Mutating a minibinder against a mosquito glutathione peroxidase

The target is glutathione peroxidase from Culicidae: MQTAPEKAKSFFEFSATDLNGNEVSLDRYQGSVCLIVNFSTKDAAFDKVLGLLTPLYRKYHSDTRKDLNVLFFPCFQFGTKESSDEILKRFESATGEPIGEIFAEIEVNGSRAPALYKYLKVKKPGNCGSFVNSNFTIFLTDRQGVPVERLNAGIHPYTLEDMIETLLR

The starting binder: VPSEEDRRSALRNAREMLRDYRRERRRGEPPDESLEEVRLYLVWLRAKYGEELRDVEEYLELLREFDEADAESRRRRAA

Computed backbone of the complex, before any changes:
């Protein structure tokens, strides 16, 4: 079905489950720079990260421009479980008009981690090897779906915008 | 200050990760990294909730179960 994570050439080779339970092919993001983010709305950094990402998303994403996409994956390995309704309500409160796409909850560590995350973690490891140790680990991918950076909630907005601009050229 | 609910959720997650590893092993398929990720999660759990976990029997049981799985894994690799 899916390519083995160690053999994949890009994250476009994988699928993910949307909030309705439907399997979605990630090749739909071809040509976009992507931010792939695990999150919890109850984490203290939630509002900060959404404040970081919202202006970038709106600058590079519109009906006629799909240069940037943000893929949000709920993950409760670092906190308490949340319902889909709680998540959607919190995003609406934080961003007004929707940004990015919110997928079904995942585990980012362990054997049940989706192939997408196994791929990302191997391609861009952190200080503790591939292990994801917090909410808001941000994988930045180029237009070909190849991860180029592994970032966290502390990334400065100007630095992130500069990285995106570089990848869009 | 971490909540008791957050701590219970984290312990449940650790147990599920270990159970998932054992299921994959019975199927002959455990990735080597999955047991290491259980270990790292237990380390994260101790760092996050250390004082509260010192005498928690559920955590101590998870450590014993992890040690059992780890020892068995080493025997299989040596054979």
């Amino acid at each position: 079905m899916q390519t083995a994570p160690e053999k994949a050439k890009s994250f476009f080779e994988f699928s993910a489950t949307d909030l309705n339970g439907n399997e979605v092919s990630l090749d739909r993001y071809q040509g976009s720079v992507c931010l792939i983010v695990n999150f919890s709305t109850k984490d203290a950094a939630f509002d900060k990260v959404l404040g970081l990402l919202t202006p970038l998303y709106r600058k590079y994403h519109s009906d006629t421009r799909k240069d940037l996409n943000v893929l949000f994956f709920p993950c409760f390995q670092f906190g308490t479980k949340e319902s889909s309704d709680e998540i959607l309500k919190r995003f609406e409160s934080a961003t007004g008009e929707p940004i990015g796409e919110i997928f079904a909850e995942i585990e980012v560590n362990g054997s049940r981690a989706p192939a997408l995350y196994k791929y990302l973690k191997v391609k861009k490891p952190g200080n503790c090897g591939s292990f994801v140790n917090s909410n808001f680990t941000i994988f930045l991918t180029d237009r070909q779906g190849v991860p180029v950076e592994r970032l966290n909630a502390g990334i400065h907005p100007y630095t992130l915008e500069d990285m995106i601009e570089t990848l869009l050229r | 200050v971490p909540s008791e609910e957050d701590r219970r959720s984290a312990l449940r997650n650790a147990r599920e990760m270990l159970r998932d590893y054992r299921r994959e092993r019975r199927r002959g398929e455990p990735p080597d990294e999955s047991l290491e990720e259980v270990r790292l999660y237990l380390v994260w759990l101790r760092a996050k909730y250390g004082e509260e976990l010192r005498d928690v029997e559920e955590y101590l049981e998870l450590l014993r179960e992890f040690d059992e799985a780890d020892a068995e894994s080493r025997r299989r690799r040596a054979a």

Nothing here is measured: every structure and outcome comes from a computed prediction.

Round 1. Problem: What does E33Q+E37Y, in the binder's second helix, do to the starting design? Solution: It underperforms badly in silico, with no reliable placement on the target. Binder Glu33 only grazes target Ser130, but Glu37 lies against target Asn109 and Phe131, hydrogen-bonds to the Gly110 backbone and forms a salt bridge with Lys121. Trading that charge for a bulky ring is the likelier cause.

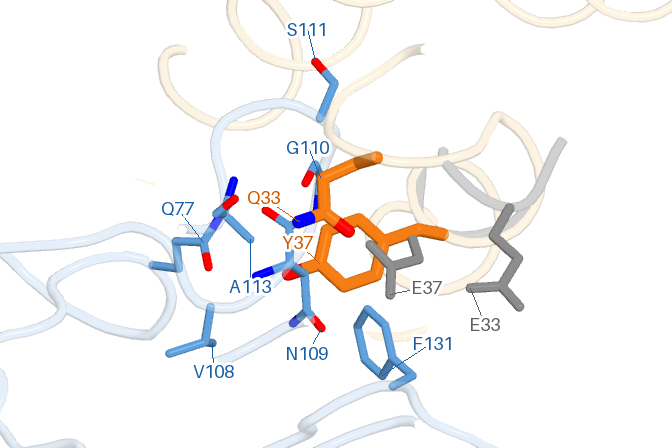
E33Q+E37Y overlaid on the earlier pose near target Asn109, Gly110 and Phe131, with old side chains gray, new ones orange and target residues blue. Throughout, dashed lines are the polar contacts of just the one model drawn; only those that persist from model to model count as bonds in the text.

Round 2. Problem: How does E37P+L40E compare with the incumbent, still the starting design? Solution: The predicted effect is strongly negative, and the pose becomes uncertain. Proline cannot pair with target Lys121 and tends to disrupt helices, while glutamate puts a charge where binder Leu40 rests on target Phe131. Either could be responsible.

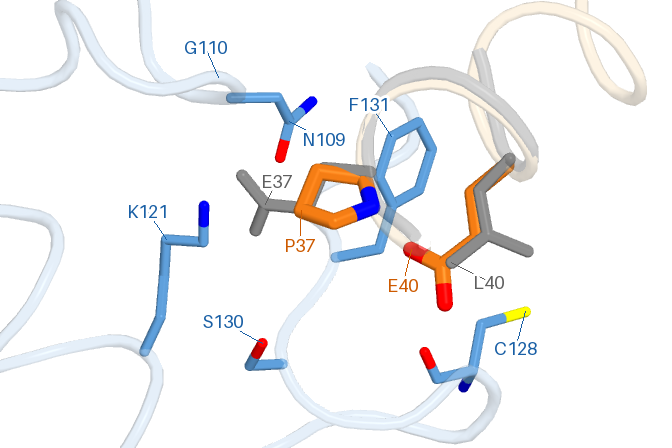
E37P+L40E overlaid on the earlier pose, with target Gly110, Lys121 and Phe131.

Round 3. Problem: What happens in the first helix with D20N+E24T? Solution: The variant scores far below the incumbent, and no dependable complex emerges. Binder Asp20 forms a salt bridge with target Arg112, though it also sits near the like-charged Glu107; binder Glu24 merely brushes target Ser111. Neutral asparagine gives up the bridge, which may outweigh any relief from repulsion.

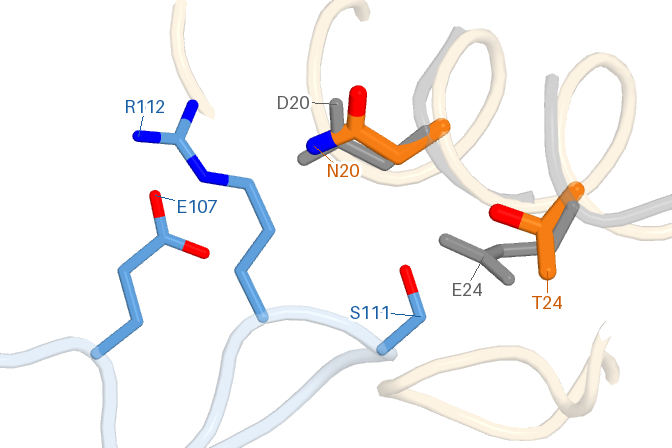
D20N+E24T overlaid on the earlier pose, with target Glu107, Ser111 and Arg112.

Round 4. Problem: Where does E5N+L40H, one mutation in each of those helices, leave the design? Solution: It is heavily disfavored by the calculation and has no trustworthy pose. In the incumbent, binder Glu5 leans on target Thr80 and Leu40 on target Phe131. Polar histidine may suit that aromatic ring less well than leucine, but the shortening at position 5 could also matter.

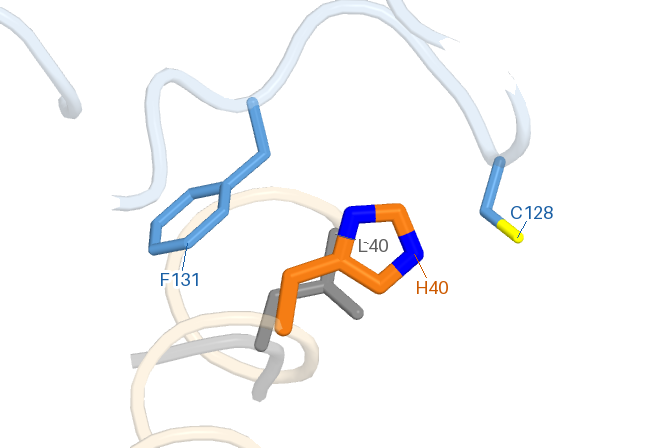
L40H beside target Cys128 and Phe131.

Round 5. Problem: What comes of shortening two glutamates with E16D+E37A? Solution: The pair is predicted to be very harmful, leaving the binder's placement unresolved. Binder Glu16 offers only a like charge near target Glu107, so there seems little to lose there. Suspicion falls on Ala37, which has no carboxylate for the target's Lys121 or Gly110 backbone.

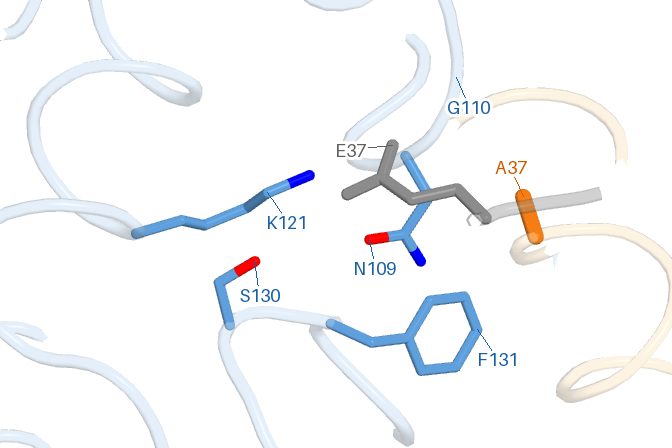
E37A with target Asn109, Gly110 and Lys121.

Round 6. Problem: How does the second helix take S34D+W44M? Solution: The variant outperforms the incumbent in silico and replaces it, so both mutations carry forward. Binder Ser34 simply rests on target Ser111; Asp34 adds a hydrogen bond to it and a salt bridge to target Lys118. Flexible Met44 keeps the tryptophan's contact with target Phe78 and also reaches Phe131 and Asn133. Binder Ser9 now touches target Thr80, while binder Asp6 loses its hydrogen bond there. Both mutations look useful, and the credit cannot be divided.

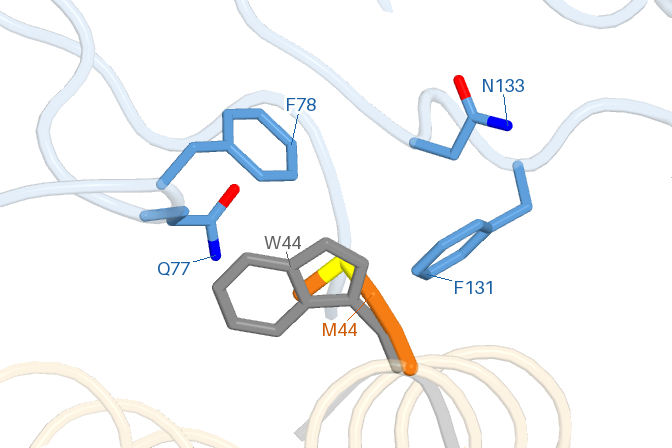
W44M among target Phe78, Phe131 and Asn133.

Round 7. Problem: What does E24K+Y41F do to this incumbent? Solution: It scores far lower. Binder Phe41 still lies against target Gln77 and Phe131 but, without the hydroxyl of Tyr41, loses the hydrogen bond to the Gln77 backbone. Binder Ser9 and Asp34 lose hydrogen bonds too. Binder Lys24 settles against target Ser111 and binder Asn13 bonds to the Gln77 backbone, apparently without compensating.

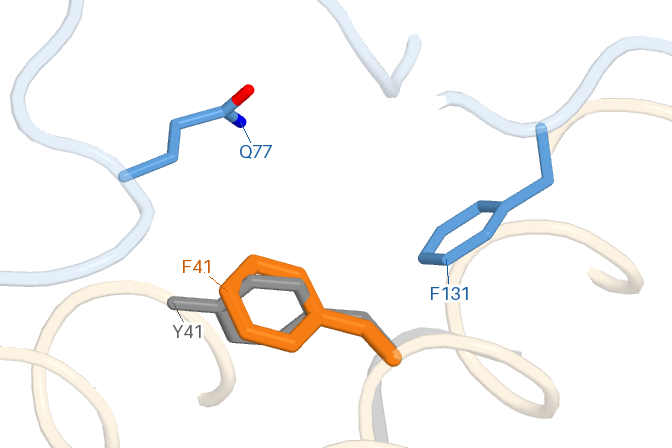
Y41F beside target Gln77 and Phe131.

Round 8. Problem: What is the effect of E16D+E33R? Solution: The pair is predicted to be harmless but no improvement, so the incumbent stays. Binder Asp16 withdraws from the like-charged target Glu107. Binder Glu33, which in this incumbent hydrogen-bonds to target Ser130, becomes an arginine that only skims the surface, and binder Asp34 loses its bridge to target Lys118. Gains and losses may cancel. That E16D is tolerated here points further to Ala37 in round 5.

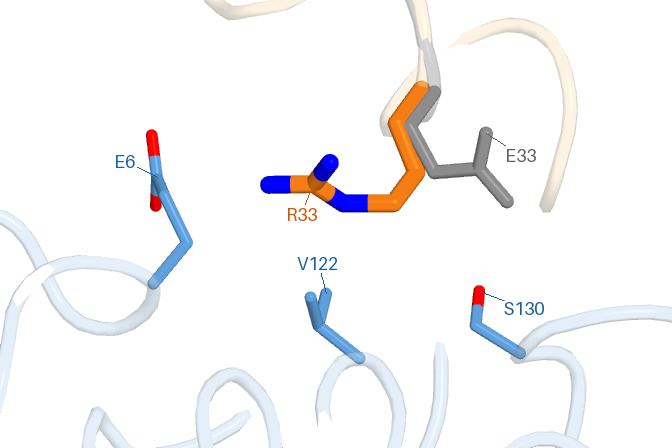
E33R near target Glu6, Val122 and Ser130.

Round 9. Problem: How does D20Q+Y41L fare? Solution: It falls far below the incumbent's score. Binder Gln20 still touches target Arg112, without a salt bridge, and Leu41 keeps target Phe131 but lets go of Gln77 entirely. Binder Asp34 also loses its bonds to target Ser111 and Lys118. New hydrogen bonds from binder Asp6 and Glu24, to target Thr80 and Ser111, seem a poor exchange.

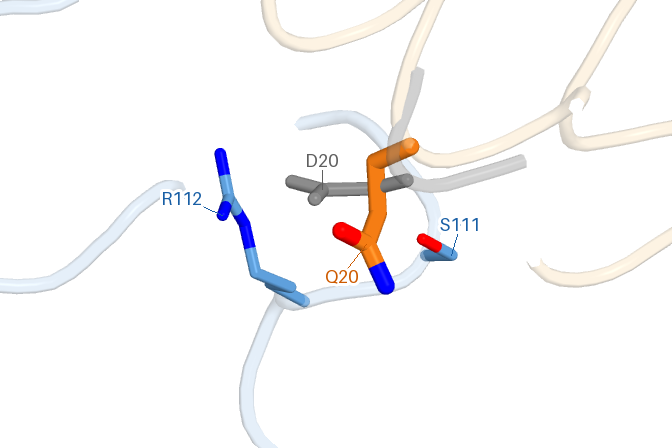
D20Q with target Ser111 and Arg112.

Round 10. Problem: What if D20Q is combined differently, as D20Q+E37T? Solution: The calculation strongly disfavors it and finds no convincing pose. The binder gives up the acids that pair with target Arg112 and Lys121. Since Gln20 still allows a pose in round 9, the short, neutral Thr37 probably contributes to this loss.

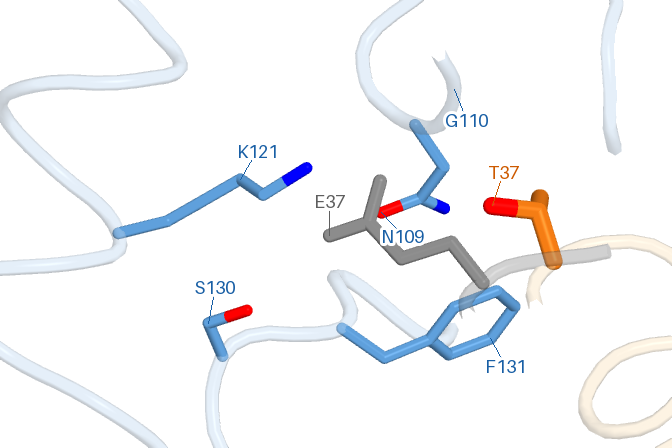
E37T with target Asn109, Gly110 and Lys121.

Round 11. Problem: What should we expect from Y21E+E37D? Solution: The predicted effect is negative and large. Binder Asp37 keeps the bonds to the target's Gly110 backbone and Lys121, though it no longer reaches Phe131. Binder Ser9 slips off target Thr80, and Asp34 loses its hydrogen bond to target Ser111. Position 21 hardly meets the target as either residue, so the contacts explain the size of the drop poorly.

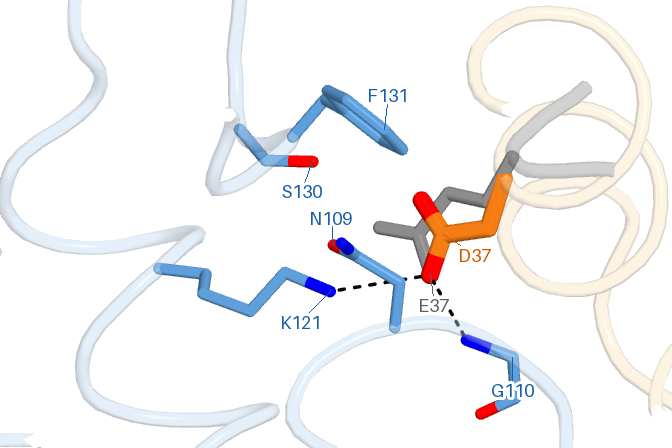
E37D with target Gly110, Lys121 and Phe131.

Round 12. Problem: And how does N13A+E37D do? Solution: It underperforms the incumbent in silico. Binder Asp37 retains all the glutamate's contacts, but Ala13 cannot make the hydrogen bond that binder Asn13 forms with the target's Phe76 backbone. Binder Glu5 and Ser9 also lose their contacts at target Gly79 and Thr80, suggesting that Asn13 steadies this end of the first helix.

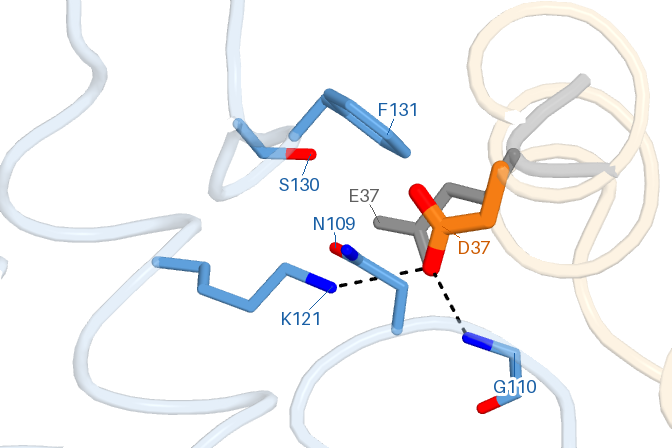
E37D near target Asn109, Gly110 and Lys121.

Round 13. Problem: What follows from D6T+Y21S, both in the first helix? Solution: The pair is predicted to be harmful. Before and after, binder position 6 only grazes target Thr80 and position 21 target Ser111, yet binder Asp34 loses its bonds to target Ser111 and Lys118. Both variants that remove Tyr21 weaken the contacts of Asp34, so the tyrosine may support it indirectly.

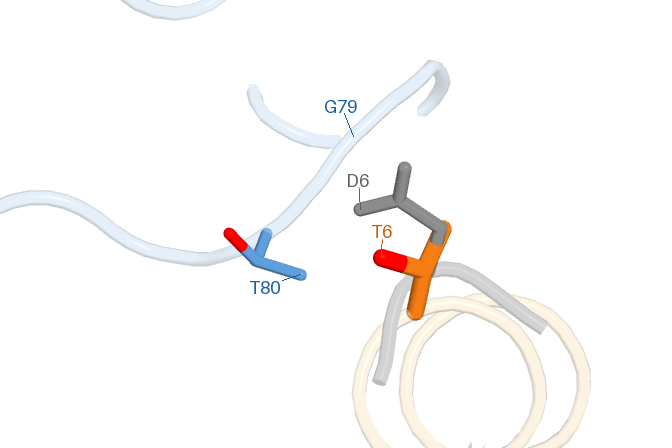
D6T near target Gly79 and Thr80.

Round 14. Problem: How do two small hydroxyl side chains, N13S+L40T, perform? Solution: They score far below the incumbent. Binder Ser13 loses the hydrogen bond to the target's Phe76 backbone, and binder Ser9 leaves target Thr80, as in round 12. Binder Thr40 still touches target Phe131, but offers less nonpolar surface than leucine and is less at home in a helix.

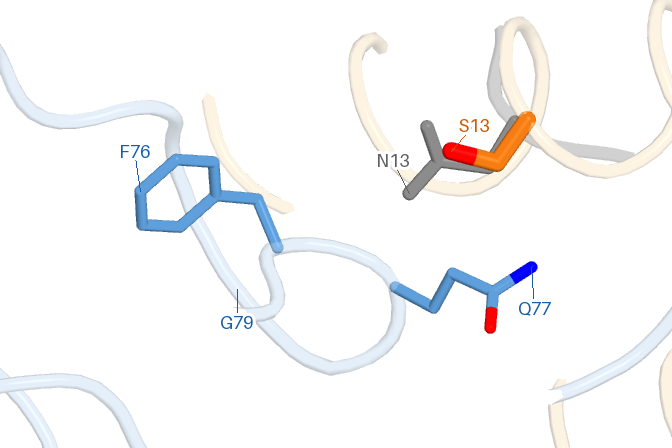
N13S near target Phe76, Gln77 and Gly79.

Round 15. Problem: What does the calculation make of E16K+E37D? Solution: It favors this variant, which becomes the incumbent with both mutations. Binder Lys16 turns the repulsion from target Glu107 into a salt bridge. Binder Asp37 leaves target Phe131 but stays on Asn109 and keeps its bonds to Gly110 and Lys121. Because E37D also appears in two variants that underperform, the charge reversal is the likelier source of the gain, though it is not tested alone.

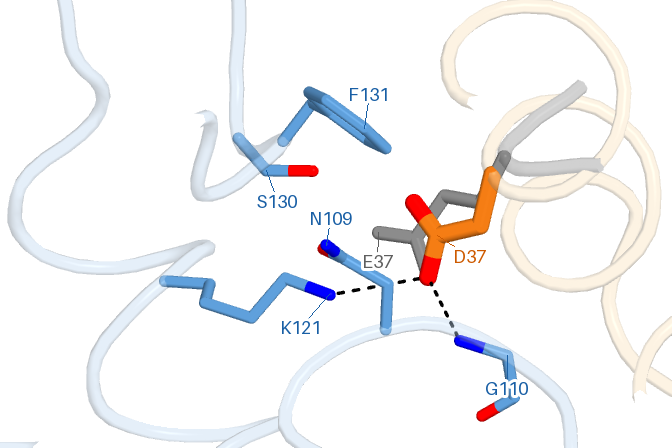
E37D with target Asn109, Gly110, Lys121 and Phe131.

Round 16. Problem: How does S9A+Y41H measure up to this incumbent? Solution: The predicted effect is negative. Binder Ala9 stays on target Thr80 but loses the hydrogen bond to the Gly79 backbone. Binder His41 touches target Gln77, Phe78 and Phe131, yet lacks the tyrosine's bond to the Gln77 backbone. New contacts, including a hydrogen bond from binder Asn13 to target Gly79, apparently do not make up the difference.

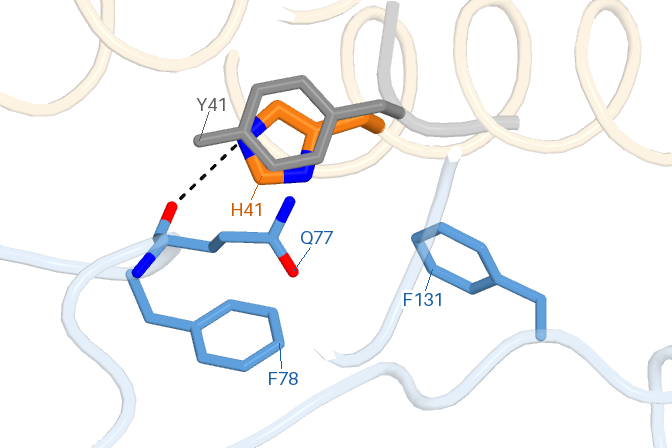
Y41H among target Gln77, Phe78 and Phe131.

Round 17. Problem: What about Y41H+S73A, which also alters the third helix? Solution: It scores below the incumbent. Binder position 73 has no lasting contact with the target in either form, which points to His41, again missing the bond to target Gln77. Binder Ser9 also loses its bond to target Gly79, and Lys16 comes near the like-charged target Arg112.

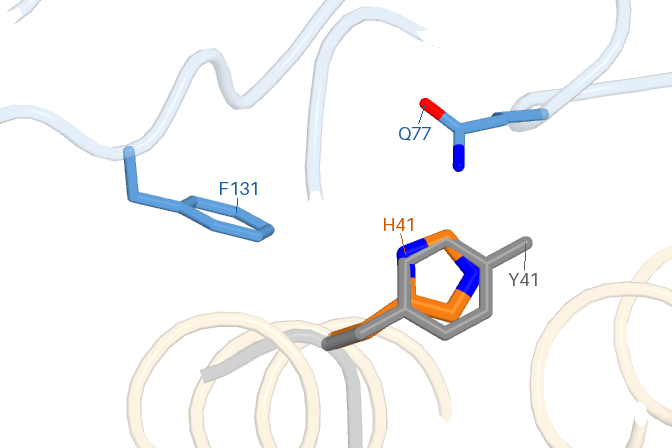
Y41H with target Gln77 and Phe131.

The best design overall comes from round 15 and carries E16K+S34D+E37D+W44M. It far outperforms the start in silico, and its interface is predicted with confidence.

Its sequence: VPSEEDRRSALRNARKMLRDYRRERRRGEPPDEDLEDVRLYLVMLRAKYGEELRDVEEYLELLREFDEADAESRRRRAA

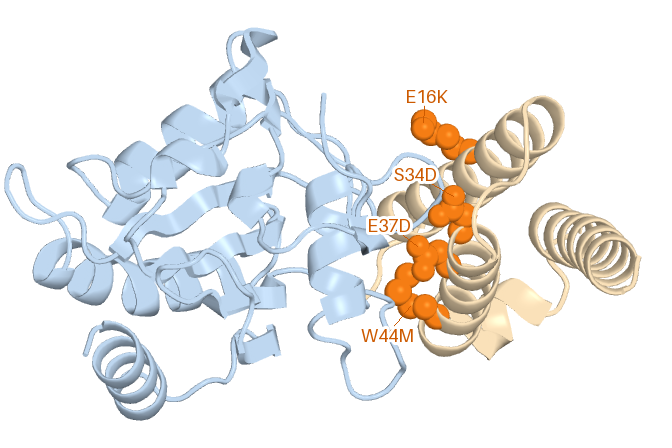
The final complex, with the target pale blue, the binder pale orange and side chains that differ from the start as orange spheres.

What does this target want from a binder? Since the mutations come in pairs, each preference is an inference. The predictions favor an acid at binder position 37, facing the target's Lys121 and Gly110 backbone; glutamate and aspartate both serve, while every variant with a neutral residue there loses its pose. They also favor Asp34 toward target Ser111 and Lys118, Lys16 opposite target Glu107, and keeping Asp20 beside target Arg112, although that salt bridge is absent from the final model.

The target's exposed loop backbone calls for hydrogen-bonding side chains of the right reach: binder Ser9 for Gly79, Asn13 for Phe76 and Tyr41 for Gln77. Its Phe78 and Phe131 suit nonpolar partners, here binder Leu40 and Met44, while binder Glu5 and Met17 rest on target Thr80 and Asn109.

The calculations argue against neutralizing binder position 20 or 37, making position 40 polar, shortening Asn13, or replacing Tyr41 with phenylalanine, leucine or histidine. Even binder Tyr21, which hardly touches the target, appears worth keeping.